The target is 5-formyltetrahydrofolate cyclo-ligase from Alkalihalobacillus.

Target sequence: METKKKQLRAKVKLERQQLTEDTYLEWSKQIHKRLQNIDYWKKAEVVAMSFSIHFEVDTIELIKECWKASKRVVLPRVNFLTKEMFFYEVTSFEQLEETKFSLKEPNVEKTNRIDINEIDFVLVPGVAFGKRGERLGYGGGFYDRFLAQTNIPKVALAFSFQVFAQIPVEIHDQRVDLIVTENEVISR

Starting minibinder: MTPREAMEELVRDAENPPELLDAFFEFLDEYGDAFPDDDGNRDDYEAALEFFERVAERFRRRAQ

A model of the two together, with the target as the first chain:
């Protein structure tokens, strides 16, 4: 299982390295358009997501689209020692800070924490996804612990090269309900 | 190998913030589930995080 996970991470990394900036932007836009046609998205008022890191499907422009559509955006802040992850409402990028771990996260003093019961929809990050909703995360189990606490729609944004027929999963790994790629929407 | 030594190896060849983050997430994948339930491993895990913080600070200073 560990060797399979390492192989998947390496394969995805190689594919990401071959993306041009133009293709990255175009595919991210196609993914955003497909997402916006999903009923779960249309109905959601409070949307949880991450501030995208390099080569992830872009969420920065998506956050702007959410604000234009009057959706409330909540972003996570993580404590890597305690393994806690909480979501905070962000209404401006000026409310974000770069943490000690070089991640962009909500500044606690400039934002309000939003309880999990107020979140209508979550965009779930990951390295790779299986067509039956399997997810290979970045490590540490933060999203798996969060997703176990809620039954809201769990949707992954992914480039098509991040999607595989099957991915090895462990008993506590949480699945996503939908995967949105530049080419299609995949239901588990 | 200790968690601190593993983190040192993982970050050694990172040349930019994206590579540094890749190393950090590989560390979490390998060691993230072992903590904080074991007091001895917790100290080692915390030391590894502190080492990473220092490396990340150096990258941030270069970007400023």
């Amino acid at each position: 299982m560990e060797t399979k996970k390492k192989q998947l991470r390496a394969k995805v990394k190689l594919e990401r390295q071959q993306l041009t900036e133009d293709t990255y932007l175009e595919w991210s836009k196609q993914i955003h358009k497909r997402l916006q046609n999903i009923d779960y998205w249309k109905k959601a008022e409070v949307v949880a997501m991450s501030f995208s890191i390099h080569f992830e499907v872009d969420t920065i422009e998506l956050i702007k689209e959410c604000w234009k559509a009057s959706k409330r955006v909540v972003l996570p802040r993580v404590n890597f020692l305690t393994k806690e992850m909480f979501f905070y409402e962000v209404t401006s990028f000026e409310q974000l800070e770069e943490t000690k771990f070089s991640l962009k996260e909500p500044n606690v003093e400039k934002t309000n924490r939003i309880d999990i019961n107020e979140i209508d929809f979550v965009l779930v990050p990951g390295v790779a996804f299986g067509k039956r909703g399997e997810r290979l995360g970045y490590g540490g189990g933060f999203y798996d612990r969060f997703l176990a606490q809620t039954n809201i729609p769990k949707v992954a944004l992914a480039f098509s090269f991040q999607v595989f027929a099957q991915i090895p999963v462990e008993i506590h790994d949480q699945r996503v309900d939908l995967i949105v790629t530049e080419n299609e929407v995949i239901s588990r | 190998m200790t968690p601190r030594e593993a983190m040192e190896e993982l970050v050694r060849d990172a040349e930019n913030p994206p590579e540094l983050l890749d190393a950090f997430f590989e560390f979490l994948d390998e060691y993230g589930d072992a903590f904080p339930d074991d007091d001895g491993n917790r100290d080692d895990y915390e030391a590894a995080l502190e080492f990473f913080e220092r490396v990340a600070e150096r990258f941030r200073r270069r970007a400023q």

All structures and effects on binding described here were computed, not measured.

Round 1 made the binder swaps F25L, D33S, F52L and A56V. F25 had rested against target I53 and Y138, and F52 against target F101, while D33 and A56 only grazed the target. The set was predicted to underperform the starting design, which remained the running best. No reliable pose emerged. Shrinking two aromatic side chains may have cost hydrophobic contact, but no single swap could be blamed.

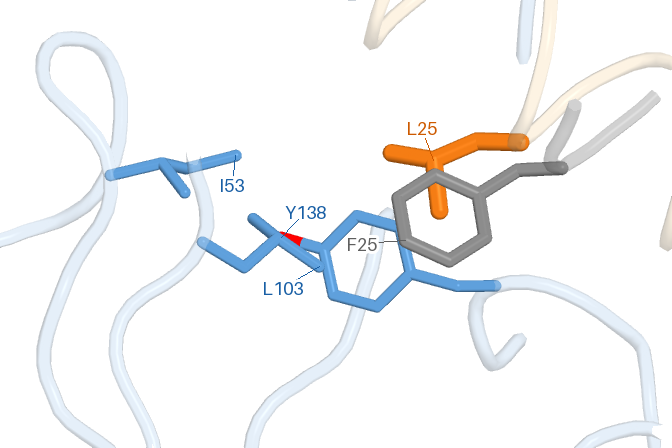
F25L beside target I53, L103 and Y138, with the old side chain gray, the new one orange and target residues blue. Dashes in these pictures mark polar contacts in a single prediction; the text counts only contacts that most of the models share.

Round 2 combined P17I and R42Y. Binder P17 had no lasting contact, and R42 just brushed target L81. The variant was expected to bind more strongly and became the running best. I17 now lay against target S102 and Y42 against target L81, although binder L28 lost target G139. Either new contact could have helped by burying more surface.

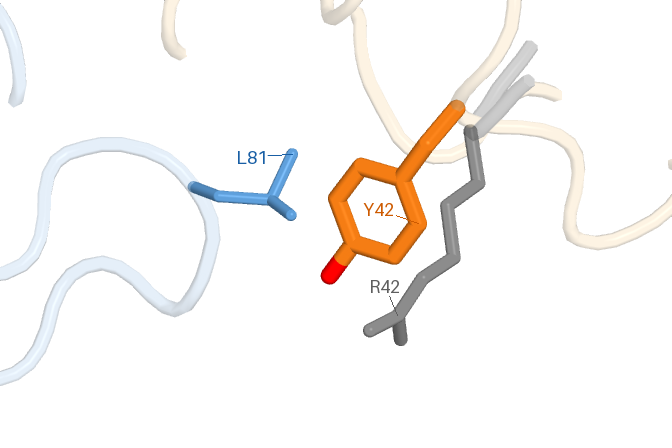
R42Y beside target L81.

Round 3 introduced E26W, E30W, E53L and R60A. Binder E26 had no regular partner, E30 formed a salt bridge with target K6, and E53 leaned on target K100 and F101. R60 lay along target E98 and K100, hydrogen-bonding to S102 and the backbone of T99 and K100. With these swaps, the predicted interaction was severely undermined. The complex had no dependable pose, perhaps because the salt bridge and the arginine's hydrogen bonds were removed together.

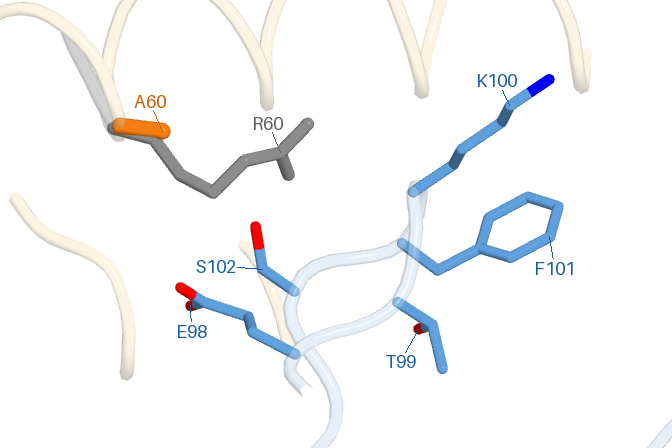
R60A, laid onto the earlier design's pose, beside target E98, T99, K100, F101 and S102.

Round 4 tested D33Y alone, where the aspartate had skimmed target K83 and G140. The swap seemed unfavorable to predicted binding. The pose shifted, and Y33 made a backbone hydrogen bond to target K83 while binder G32 lost its own. Binder L28 left target F80, and F25 traded target L103 for F80. The bulky ring probably displaced the helix, and the new contacts did not make up for it.

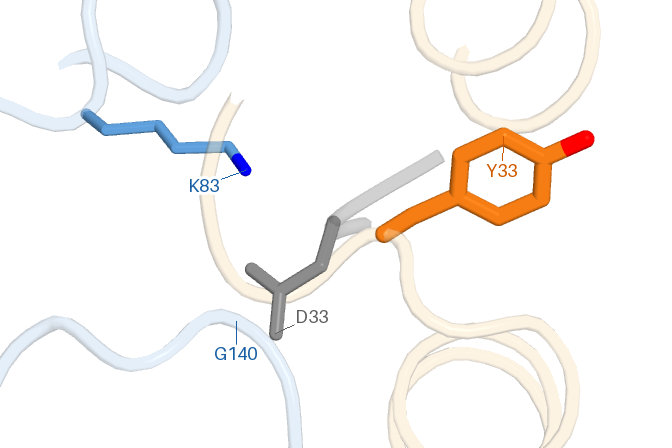
D33Y beside target K83 and G140.

Round 5 tried F24Y, at a binder ring nestled against target F80 and F101. The computed verdict was a large impairment, and no trustworthy pose was found. Tyrosine adds only a hydroxyl, so this aromatic patch likely had no room or no hydrogen-bond partner for one.

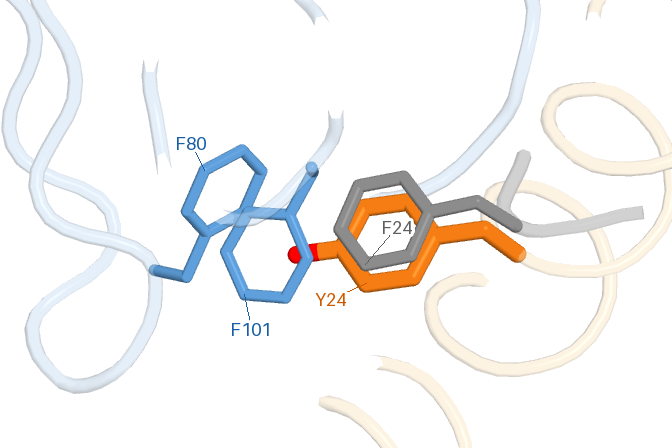
F24Y beside target F80 and F101.

Round 6 made the reversal Y42R, removing the tyrosine that sat on target L81. In the prediction, it roughly matched the running best, which kept Y42. The arginine also lay against L81, presumably through its aliphatic stem. Since the tyrosine was dispensable, P17I probably accounted for most of the gain in round 2.

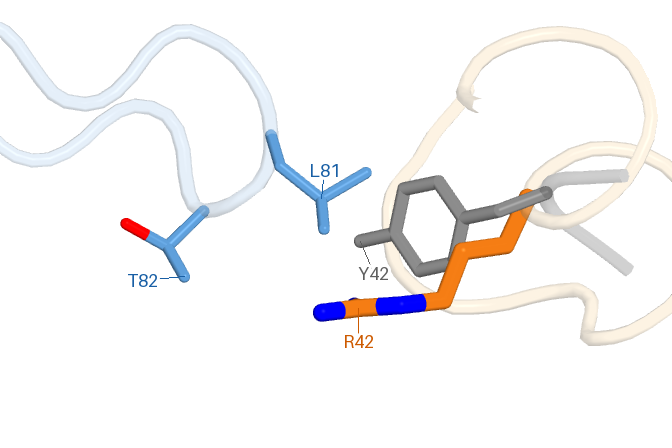
Y42R beside target L81 and T82.

Round 7 swapped in L21F, where the leucine had touched target I53 and L103. The variant was expected to bind more weakly than the running best. It could not be placed with confidence, suggesting that a large, purely hydrophobic ring fitted this spot poorly.

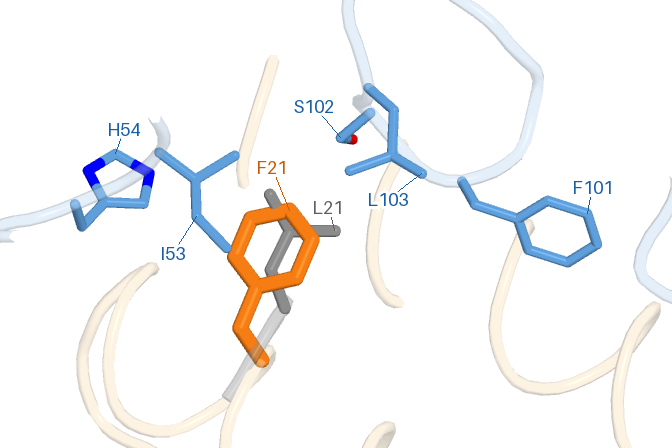
L21F beside target I53, H54, F101, S102 and L103.

Round 8 tested E53M, replacing the binder glutamate that leaned on target K100 and F101. The modelled interaction was essentially undisturbed, and the swap was not kept. Methionine held the same contacts, while binder R60 lost its hydrogen bond to the target T99 backbone. The glutamate's charge apparently mattered little.

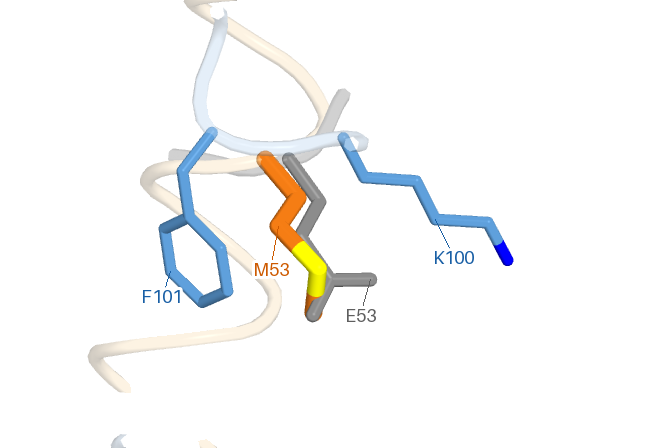
E53M beside target K100 and F101.

Round 9 paired P18I with L21M. Binder P18 had rested on target H54, and L21 on target I53 and L103. The pair appeared unfavorable to predicted binding and yielded no convincing pose. Losing the rigid proline or adding a more flexible side chain at 21 might have been responsible.

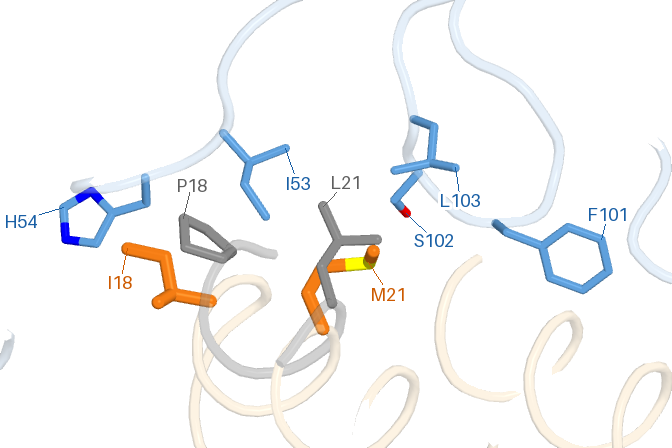
L21M and P18I beside target I53, H54, F101, S102 and L103.

Round 10 tried E53A, again replacing the glutamate against target K100 and F101. The computed verdict was a large improvement, making this the running best. Alanine still touched both residues. Binder D29 shifted its packing from target R9 to G139, and R60 lost its bond to the target T99 backbone. Because methionine had changed little, small size was the likelier benefit than charge removal, perhaps letting the helix settle closer.

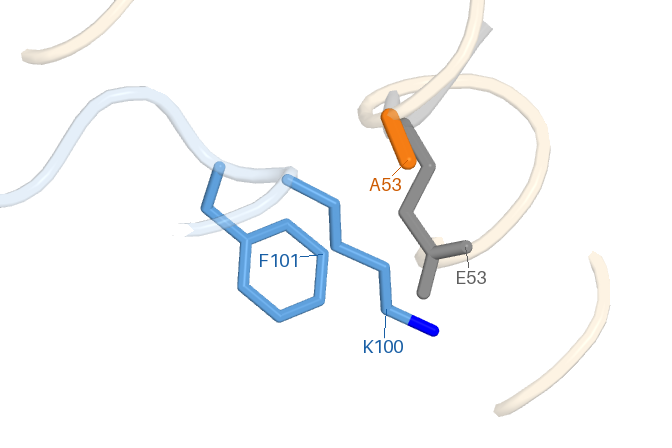
E53A beside target K100 and F101.

Round 11 combined L20F and D29A. Binder L20 had no persistent contact, while D29 formed a salt bridge with target R9, touched G139 and sat near the like-charged E2. The pair was predicted to fall far short of the running best. F20 reached target F101, and A29 lay against target R9 and made a backbone hydrogen bond with Y138. The lost salt bridge or crowding around F101 could have hurt, but the contacts did not settle the matter.

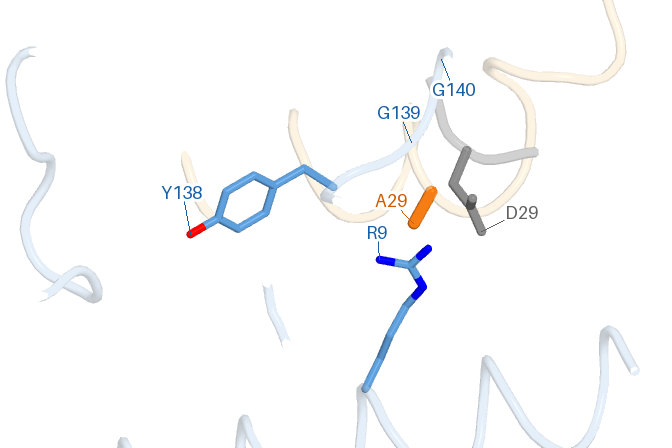
D29A beside target R9, Y138, G139 and G140.

Round 12 brought in L21H, L28V, D29A and G32S. Binder L21 had touched target I53 and L103, and L28 target F80. D29 had paired with target R9, and G32 had made a backbone hydrogen bond to target K83. The variant was expected to bind more strongly, and all four swaps were carried forward.

H21 hydrogen-bonded to the backbone of target F101 and S102 while resting on S102 and L103. V28 met target G139, A29 touched target R9, and S32 kept the K83 bond. Binder F25 gained target I53 and F80, and E50 formed a salt bridge with target K100, though Y45 lost its bond to the target F80 backbone. Histidine can satisfy backbone groups that leucine, phenylalanine and methionine side chains cannot, a plausible advantage, although no swap was isolated. Losing the D29 salt bridge was evidently tolerable in this combination.

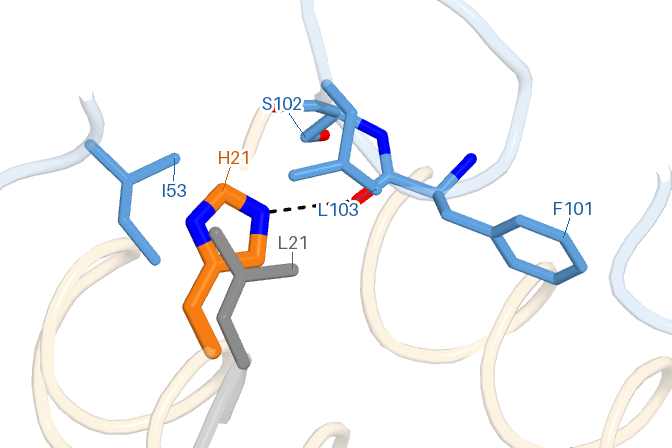
L21H beside target I53, F101, S102 and L103.

Round 13 tested A56S, where the alanine sat against target F101. The predicted interaction was left about as it was, and A56 stayed. Serine kept that contact and added a hydrogen bond to target S102. The bond may only have repaid the cost of taking the hydroxyl out of water.

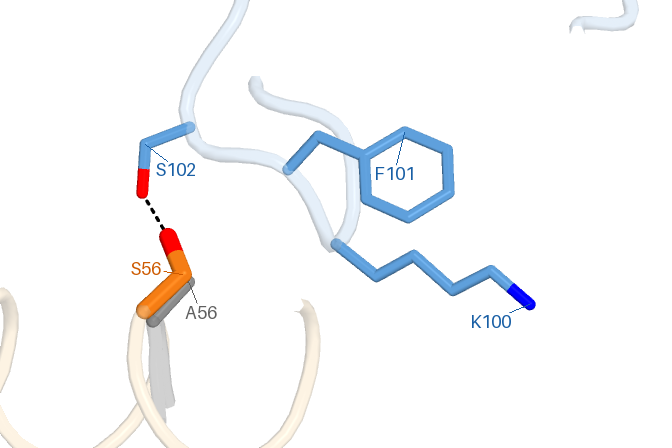
A56S beside target K100, F101 and S102.

Round 14 paired L20F with R54E, at binder positions lacking stable target contacts. The pair seemed unfavorable to modelled binding. F20 again reached target F101, E54 found no partner, and binder E50 lost its salt bridge to target K100. Both variants carrying F20 had now fared worse, which cast suspicion on it without proving it responsible.

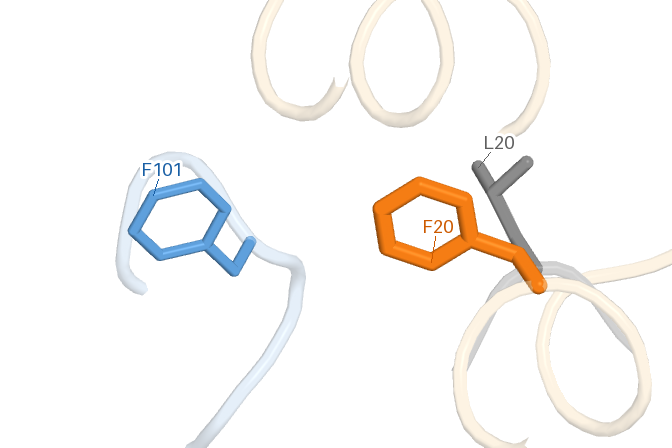
L20F beside target F101.

Round 15 tried V28D, replacing the valine against target G139. The computed verdict was a large impairment. The aspartate only skirted target F80, G139, G140 and F142. Binder F25 and L49 both lost target F80, and F35 lost its backbone bond to target K83. A charge in these largely nonpolar surroundings probably unsettled the neighboring contacts.

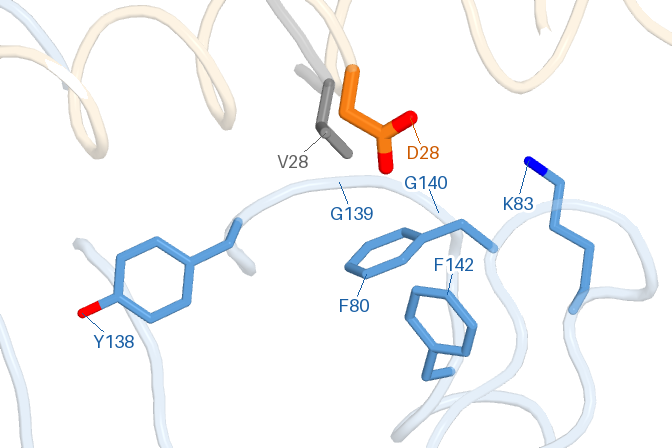
V28D beside target F80, K83, Y138, G139, G140 and F142.

The best design overall came from round 12 and carried P17I, L21H, L28V, D29A, G32S, R42Y and E53A. Its interface was modelled with confidence, and its predicted binding was far better than the start's.

Final minibinder: MTPREAMEELVRDAENIPELHDAFFEFVAEYSDAFPDDDGNYDDYEAALEFFARVAERFRRRAQ

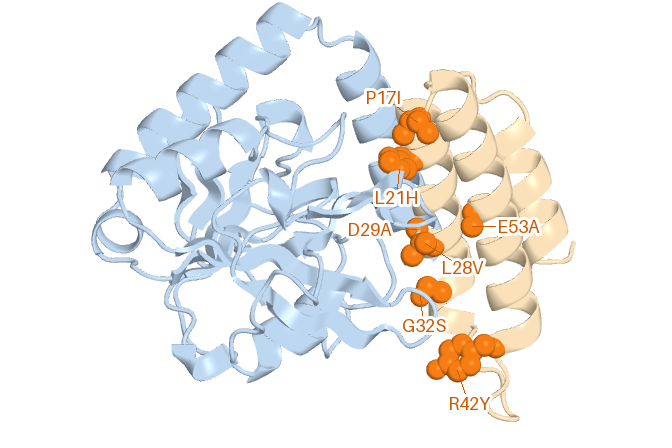
The whole final complex, with the target pale blue, the binder pale orange and side chains that differ from the start as orange spheres.

For this target, the predictions favor a hydrophobic core of binder F24, F25, L49 and F52 around target F80 and F101, with F25 also reaching target I53, L103 and Y138. They favor alanine at binder position 53, isoleucine at 17 and a nonpolar residue at 28, and more tentatively histidine at 21 to meet the target backbone. Binder E30, E50 and R60 supply polar contacts to target K6, K100 and S102, though none was tested alone. Position 42 accepts tyrosine or arginine, and 56 alanine or serine. The predictions argue against tyrosine at 24 or 33, phenylalanine at 21 and possibly 20, and aspartate at 28.